# Side-chain substitutions in a nanobody designed against YabP

A protein surface that mixes exposed backbone, acidic groups and greasy side chains makes competing demands on a binder, which must cover the nonpolar parts without stranding polar groups away from water. The site considered here, on the sporulation protein YabP from a Clostridiales bacterium, is such a surface. Structures and outcomes alike came from structure prediction, so every effect on binding is presumably a reasonable guess, and none was measured.

Target sequence: MNTENIKEHSISLKDRSKAALSGILSIDGFDENNIVMRTCNGGLTIQGSGLHIDRFDSVTGDMTISGTVDAIVYFEVRKSGKKTLFGGKRG

Starting nanobody: QVQLVESGGGSVQAGGSLRLSCAASGNVSSIRLMGWFRQAPGKEREGVAALFIDNGSTYYADSVKGRFTVSLDNAKNTVYLQMNSLKPEDTALYYCAATRMRIITDTPVEALMSYWGQGTQVTVSA

Folding the sequences together gives this model.
Amino acid sequence: MNTENIKEHSISLKDRSKAALSGILSIDGFDENNIVMRTCNGGLTIQGSGLHIDRFDSVTGDMTISGTVDAIVYFEVRKSGKKTLFGGKRG
Amino acid sequence: QVQLVESGGGSVQAGGSLRLSCAASGNVSSIRLMGWFRQAPGKEREGVAALFIDNGSTYYADSVKGRFTVSLDNAKNTVYLQMNSLKPEDTALYYCAATRMRIITDTPVEALMSYWGQGTQVTVSA
């Protein structure tokens, strides 16, 4: 948890090329076509081309992204007692 | 691009073993993570096992720990899933998946996967 009070998530997208996001808790992975994240409202993938994370402040949960955005896709993160489908770091 | 081809599926009795193979071709040097997923009829697809290419770390779903082992043959660009002590509940279509994303998380999720095989069926009879 980057802060105890991150409670709201938003995306503001300008010209499909610059996004300001809030409520971002962590980044799972990225490349120039995908940015996969956790938000206080679920998992989030930004899909596109030439994608770059310009800034991520892990304390405030604020993030800016540039590139060409093709899709914004939310996904459910399955947890049971804080375990993922893979059961932790090593099996 | 990357192509993934699974093989080794089949039918076995409970308690038996199978080894699945996933051969990667194309731009294989870009792959950072490979894993196995499965989907039983009427259920959502779930992660089974994963292997980080650069350091060899592995992850397993709790339901398969101690029974399944994922491994890599770098010379053949092939990842394996050795499945021992199989149970009827392991019956599913098994998919190989891979990604080239830089991975930050310790607990990989399906959303990271960019490349998918066609699947190979595993059927375990009681």

Residues are numbered sequentially along each chain, not by an antibody scheme. In the starting model, the binder's CDR3 ran beside the target strand spanning I27 to D31, while CDR2 and nearby framework residues met the target's C-terminal tail around F86. Each variant was built on, and compared with, the best design so far, called the template. All substitutions were in the binder.

## CDR3 and the neighbouring loops

The first variant combined L33F in CDR1 with R102Q in CDR3. L33 had no steady contact with the target, whereas R102 lay against target F30 and formed a backbone hydrogen bond with it. The variant was predicted to lose affinity. No reliable binding pose emerged, and the pair alone could not show which substitution was responsible.

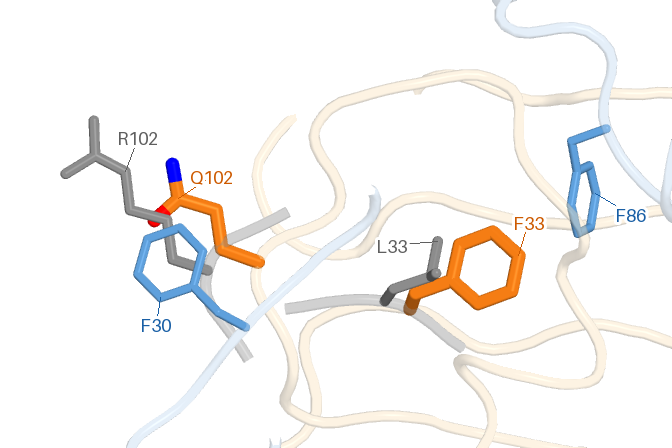
R102Q and L33F with target F30 and F86, showing old side chains in gray, new ones in orange and target residues in blue. Only one of the repeated predictions is pictured each time, with dashes for its possible hydrogen bonds; the discussion ignores those that don't recur across predictions.

Y59W was paired with L112H. In CDR2, Y59 rested on target F86 and K89, and in CDR3, L112 covered target D28, G29 and V36. With these substitutions, the binder was predicted to grip the target far worse. Its position became uncertain. Either the extra bulk of tryptophan or a polar imidazole in place of leucine could have been the cause.

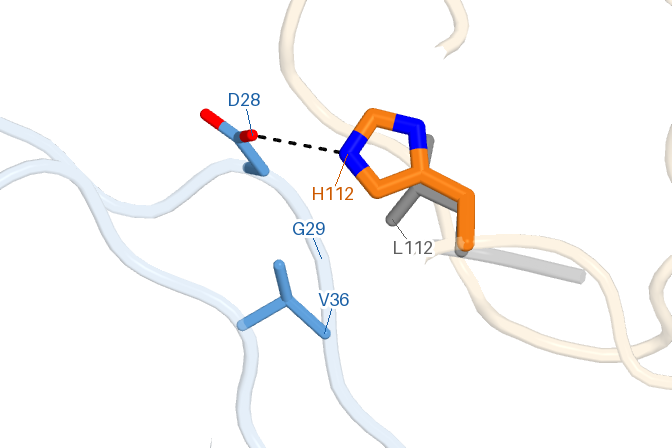
L112H with target D28, G29 and V36.

M101V changed a CDR3 methionine that reached across target F30, D31, N34 and V36. Predicted affinity for this variant fell sharply, and no dependable complex was obtained. Valine is hydrophobic too, but short and branched next to the backbone, so it probably could not span the surface covered by the long, flexible methionine.

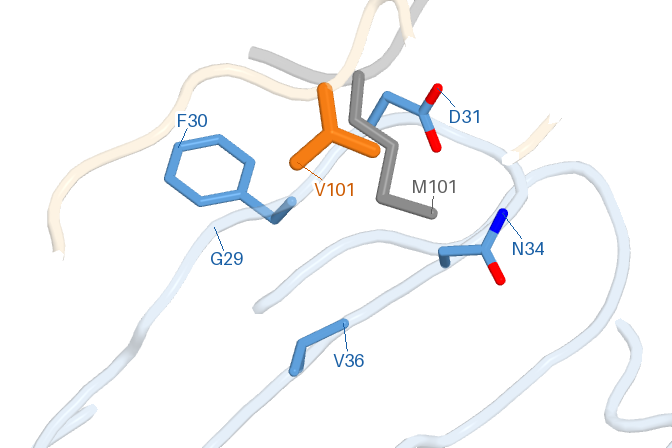
M101V with target G29, F30, D31, N34 and V36.

S57E and I103F altered two peripheral residues: S57 in CDR2 only brushed target R90, and I103 in CDR3 grazed target D28 and G29. The variant was expected to lose affinity. It could not be docked with confidence, so there was no evidence that the glutamate paired with R90. The faint original contacts did not explain the loss.

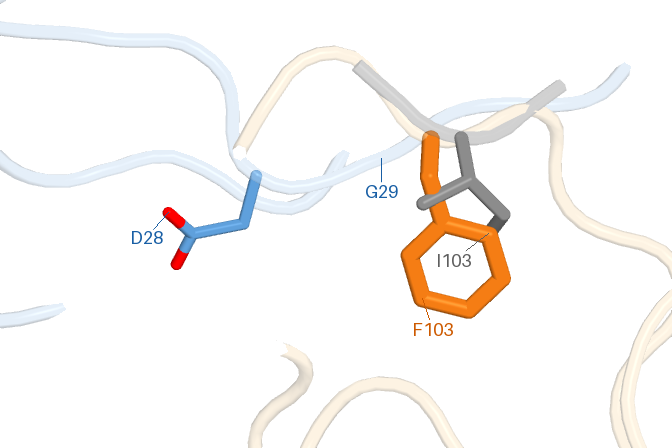
I103F with target D28 and G29.

V109R placed a long cation at a CDR3 position that had only marginal contact with target D28 and R38. With V109R, the modelled grip was weaker, and the pose was poorly defined. Although arginine might have paired with D28, it may instead have been repelled by R38 or been too large for the space.

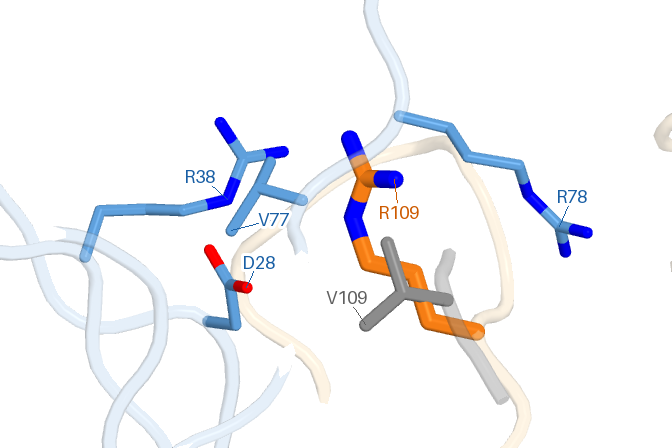
V109R with target D28, R38, V77 and R78.

## The tail-binding surface and the face of the sheet

A50V came together with D106Y. The methyl group of A50, in CDR2, lay against target F86, while D106 in CDR3 made no lasting contact. Predicted affinity went down, and the prediction settled on no clear arrangement. Valine may have crowded F86, though a change in CDR3 shape on losing the aspartate was also possible.

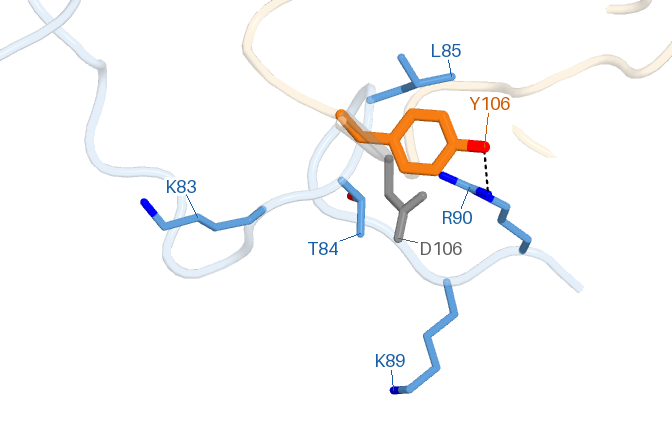
D106Y with target K83, T84, L85, K89 and R90.

A50L and Y59H changed two binder residues that both touched target F86, with Y59 also meeting K89. This variant was predicted to lose much of its affinity, and it yielded no trustworthy pose. Leucine could have taken up room needed by the target's phenyl ring, while histidine offered less nonpolar surface than tyrosine. Their effects could not be separated.

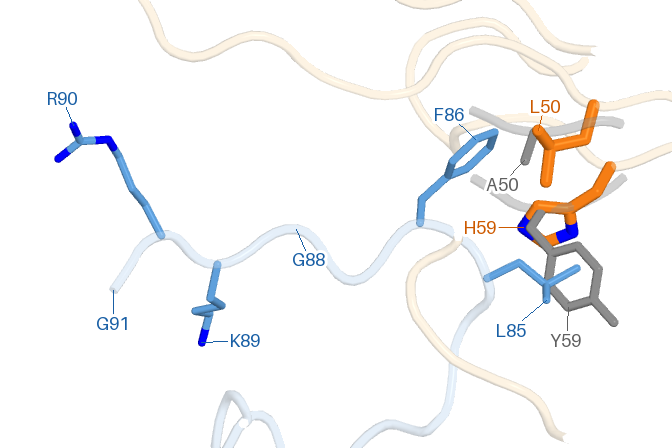
Y59H and A50L with target L85, F86, G88, K89, R90 and G91.

L112W enlarged the leucine lying over target D28, G29 and V36. With L112W, the binder was computed to hold the target far less well, and no convincing complex formed. Glycine leaves a shallow hollow on the face of a sheet, and a rigid indole was probably a poor match for the one at G29. Position 112 thus seemed to need more than hydrophobicity.

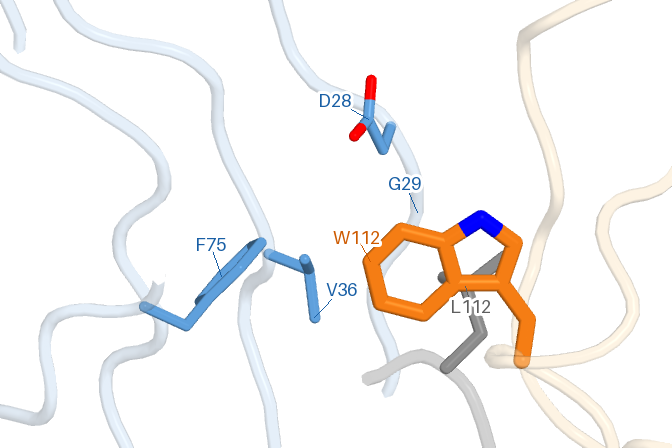
L112W with target D28, G29, V36 and F75.

R102Q was then made alone, at the residue that packed against target F30 and hydrogen-bonded to its backbone. Predicted affinity went up, and this variant became the template. Q102 kept both interactions, so the contacts did not explain the gain. Arginine's length and charge were evidently unnecessary here. The earlier loss with L33F and R102Q now pointed to L33F, at least in that combination.

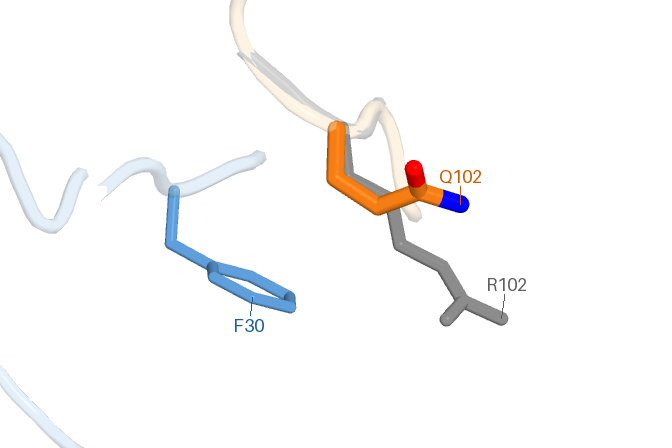
R102Q with target F30.

On the Q102 template, A50L was combined with I103N, replacing the alanine against target F86 and the isoleucine that skimmed D28 and G29. The variant was predicted to suffer a large loss of affinity. Its binding mode was unresolved. Every variant that enlarged A50 had scored a loss, consistent with a tight space around F86, but each carried a second substitution that could have been responsible.

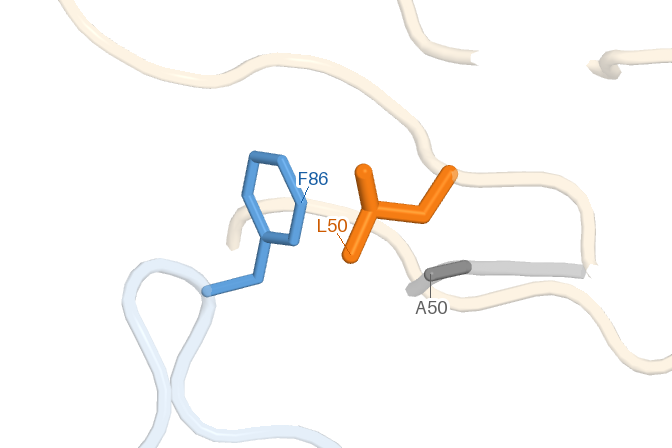
A50L with target F86.

L112S shortened the leucine, which in this template touched target D28 and V36. With L112S, the predicted grip was much weaker, again without a credible pose. Serine presumably left the nonpolar patch at V36 uncovered. Since both a larger and a smaller residue had fared badly on their own, and histidine had in a pair, the site appeared to favor a medium-sized aliphatic side chain.

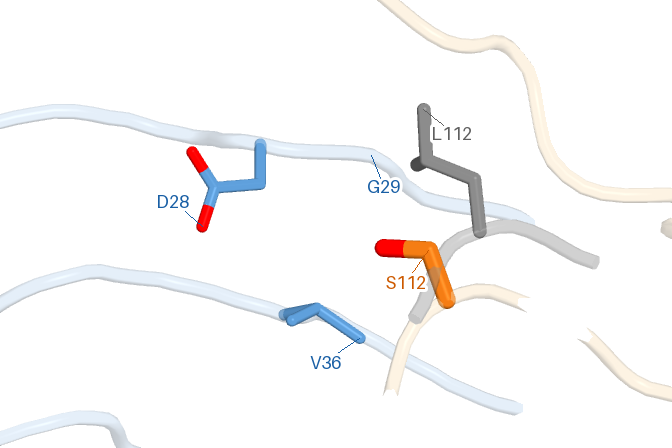
L112S with target D28, G29 and V36.

## Contacts along the tail and the strand edge

P108F replaced a CDR3 proline that sat against target F86. Predicted affinity for the P108F variant dropped. The binder shifted, and F108 found no steady partner. Elsewhere, binder T105 gained a hydrogen bond to target D28, and binder Y59 lost a contact it had made with target R90 in the template. Proline probably served both as a compact surface for F86 and as a restraint on the loop.

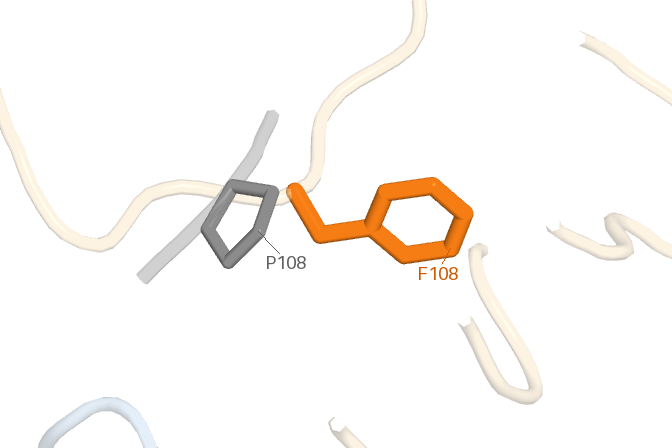
P108F, with the old binder laid onto the new pose and no target residue near enough to be drawn.

Q102E put a negative charge on the residue that lay against target F30 and bonded to its backbone. The variant was predicted to keep about the affinity of the template, which was retained. E102 preserved both interactions, although binder Y59 again lost touch with target R90. Arginine, glutamine and glutamate had all supported the same local contacts, suggesting that these relied on the backbone and the side chain's methylene groups.

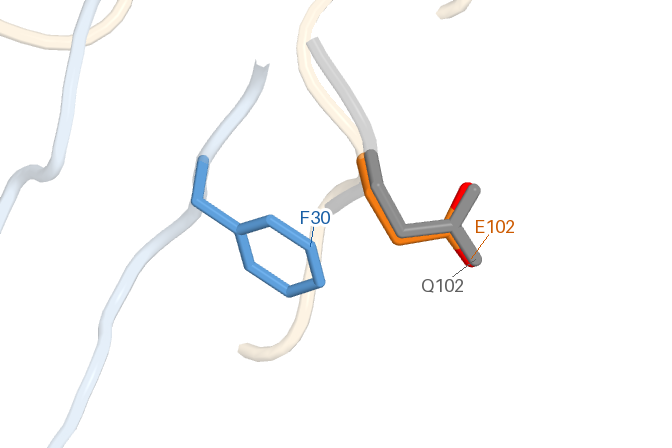
Q102E with target F30.

Y59I and I104F were introduced together. Y59 now lay on target K89 and R90, while I104 in CDR3 packed against target I27, D28 and F30 and made a backbone hydrogen bond to D28. With this pair, the binder was predicted to grip the target better, and the variant became the template. I59 met target L85, G88 and K89, and F104 kept the contacts of isoleucine, although binder T105 lost its backbone hydrogen bond to D28. The new aliphatic contact with L85 was a plausible source of the gain, but neither substitution was isolated.

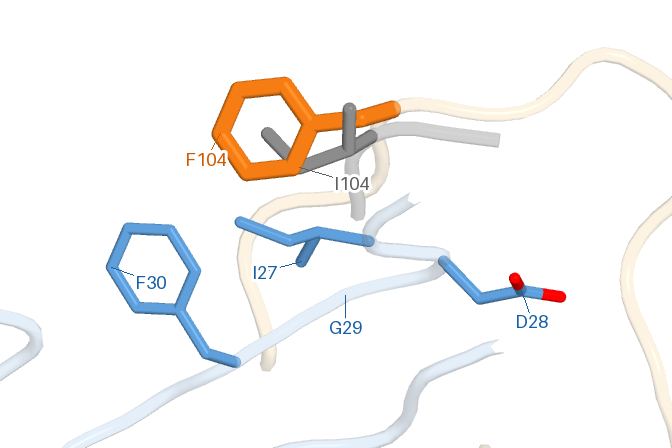
I104F with target I27, D28, G29 and F30.

F52L removed a CDR2 aromatic ring that, in the new template, lay against target R90. Predicted affinity went down steeply. The pose moved, and L52 made no persistent contact with the target. A flat ring can stack against arginine and attract its positive charge, which a branched aliphatic group cannot do in the same way.

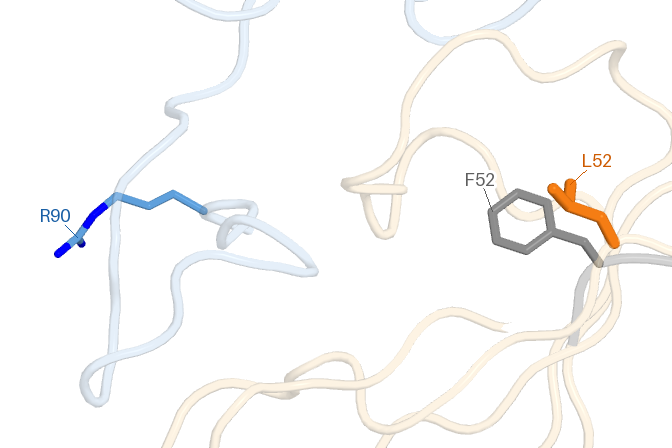
F52L with target R90.

F52A cut the same phenylalanine, the partner of target R90, back to a methyl group. This variant was predicted to lose a great deal of affinity. A52 had no stable contact with the target either. Because neither leucine nor alanine could stand in, the ring itself seemed important, whether for meeting R90 or for supporting the neighbouring binder loops.

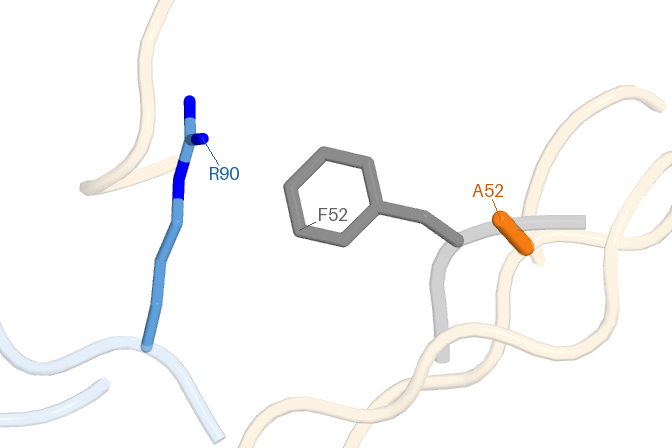
F52A with target R90.

F104L exchanged the ring that covered target I27, D28 and F30 for an aliphatic side chain, at a position whose backbone bonded to D28. With F104L, the modelled grip improved, and the substitution was kept. L104 retained the hydrogen bond and the packing against I27 and F30, but no longer packed on D28. Leucine may have fitted the nonpolar pair more neatly while leaving the aspartate freer to contact water.

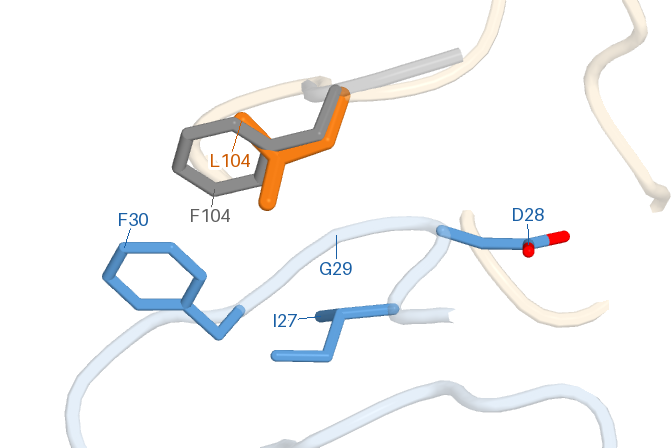
F104L with target I27, D28, G29 and F30.

## The resulting interface

The best design overall carried Y59I, R102Q and I104L relative to the start. Its predicted binding was far better than that of the starting nanobody, and its interface was modelled with confidence.

Final sequence: QVQLVESGGGSVQAGGSLRLSCAASGNVSSIRLMGWFRQAPGKEREGVAALFIDNGSTIYADSVKGRFTVSLDNAKNTVYLQMNSLKPEDTALYYCAATRMQILTDTPVEALMSYWGQGTQVTVSA

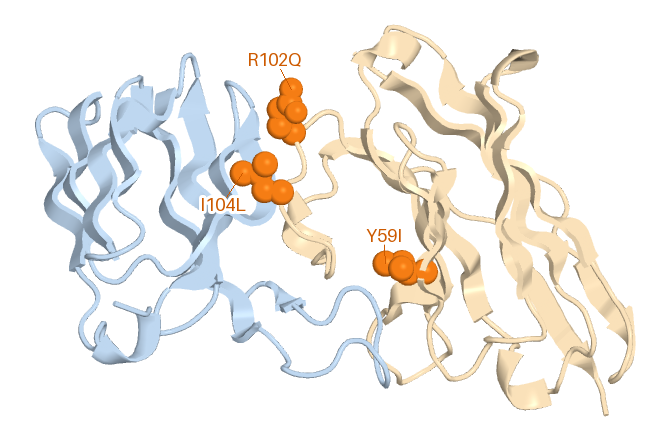
The whole final complex, with the target in pale blue, the binder in pale orange and the side chains that differ from the start as orange spheres.

Along the target strand, the predictions favored a CDR3 that pairs backbone to backbone with F30 and D28 through binder positions 102 and 104. Glutamine or glutamate suited 102 better than arginine, and leucine suited 104 better than phenylalanine. On the face of the sheet around target G29 and V36, they favored a long, flexible methionine at 101 and a leucine-sized hydrophobe at 112. Binder R100 formed salt bridges with target D31 and E32 in both the starting and final models, although it was never varied.

At the target's tail, the favored arrangement surrounded F86 with binder F37, A50, P108 and M113, and set an isoleucine at 59 against L85. The predictions also favored keeping the ring at binder position 52, even though its contact with target R90 was not among those of the final model.

The substitutions to avoid, by these predictions, were valine at 101, tryptophan or serine at 112, phenylalanine at 108, arginine at 109 and leucine or alanine at 52. Enlarging A50 or L33 was also disfavored, though only on evidence from paired substitutions. Overall, the modelled site favored well-fitted nonpolar side chains around a backbone-paired CDR3 over added bulk.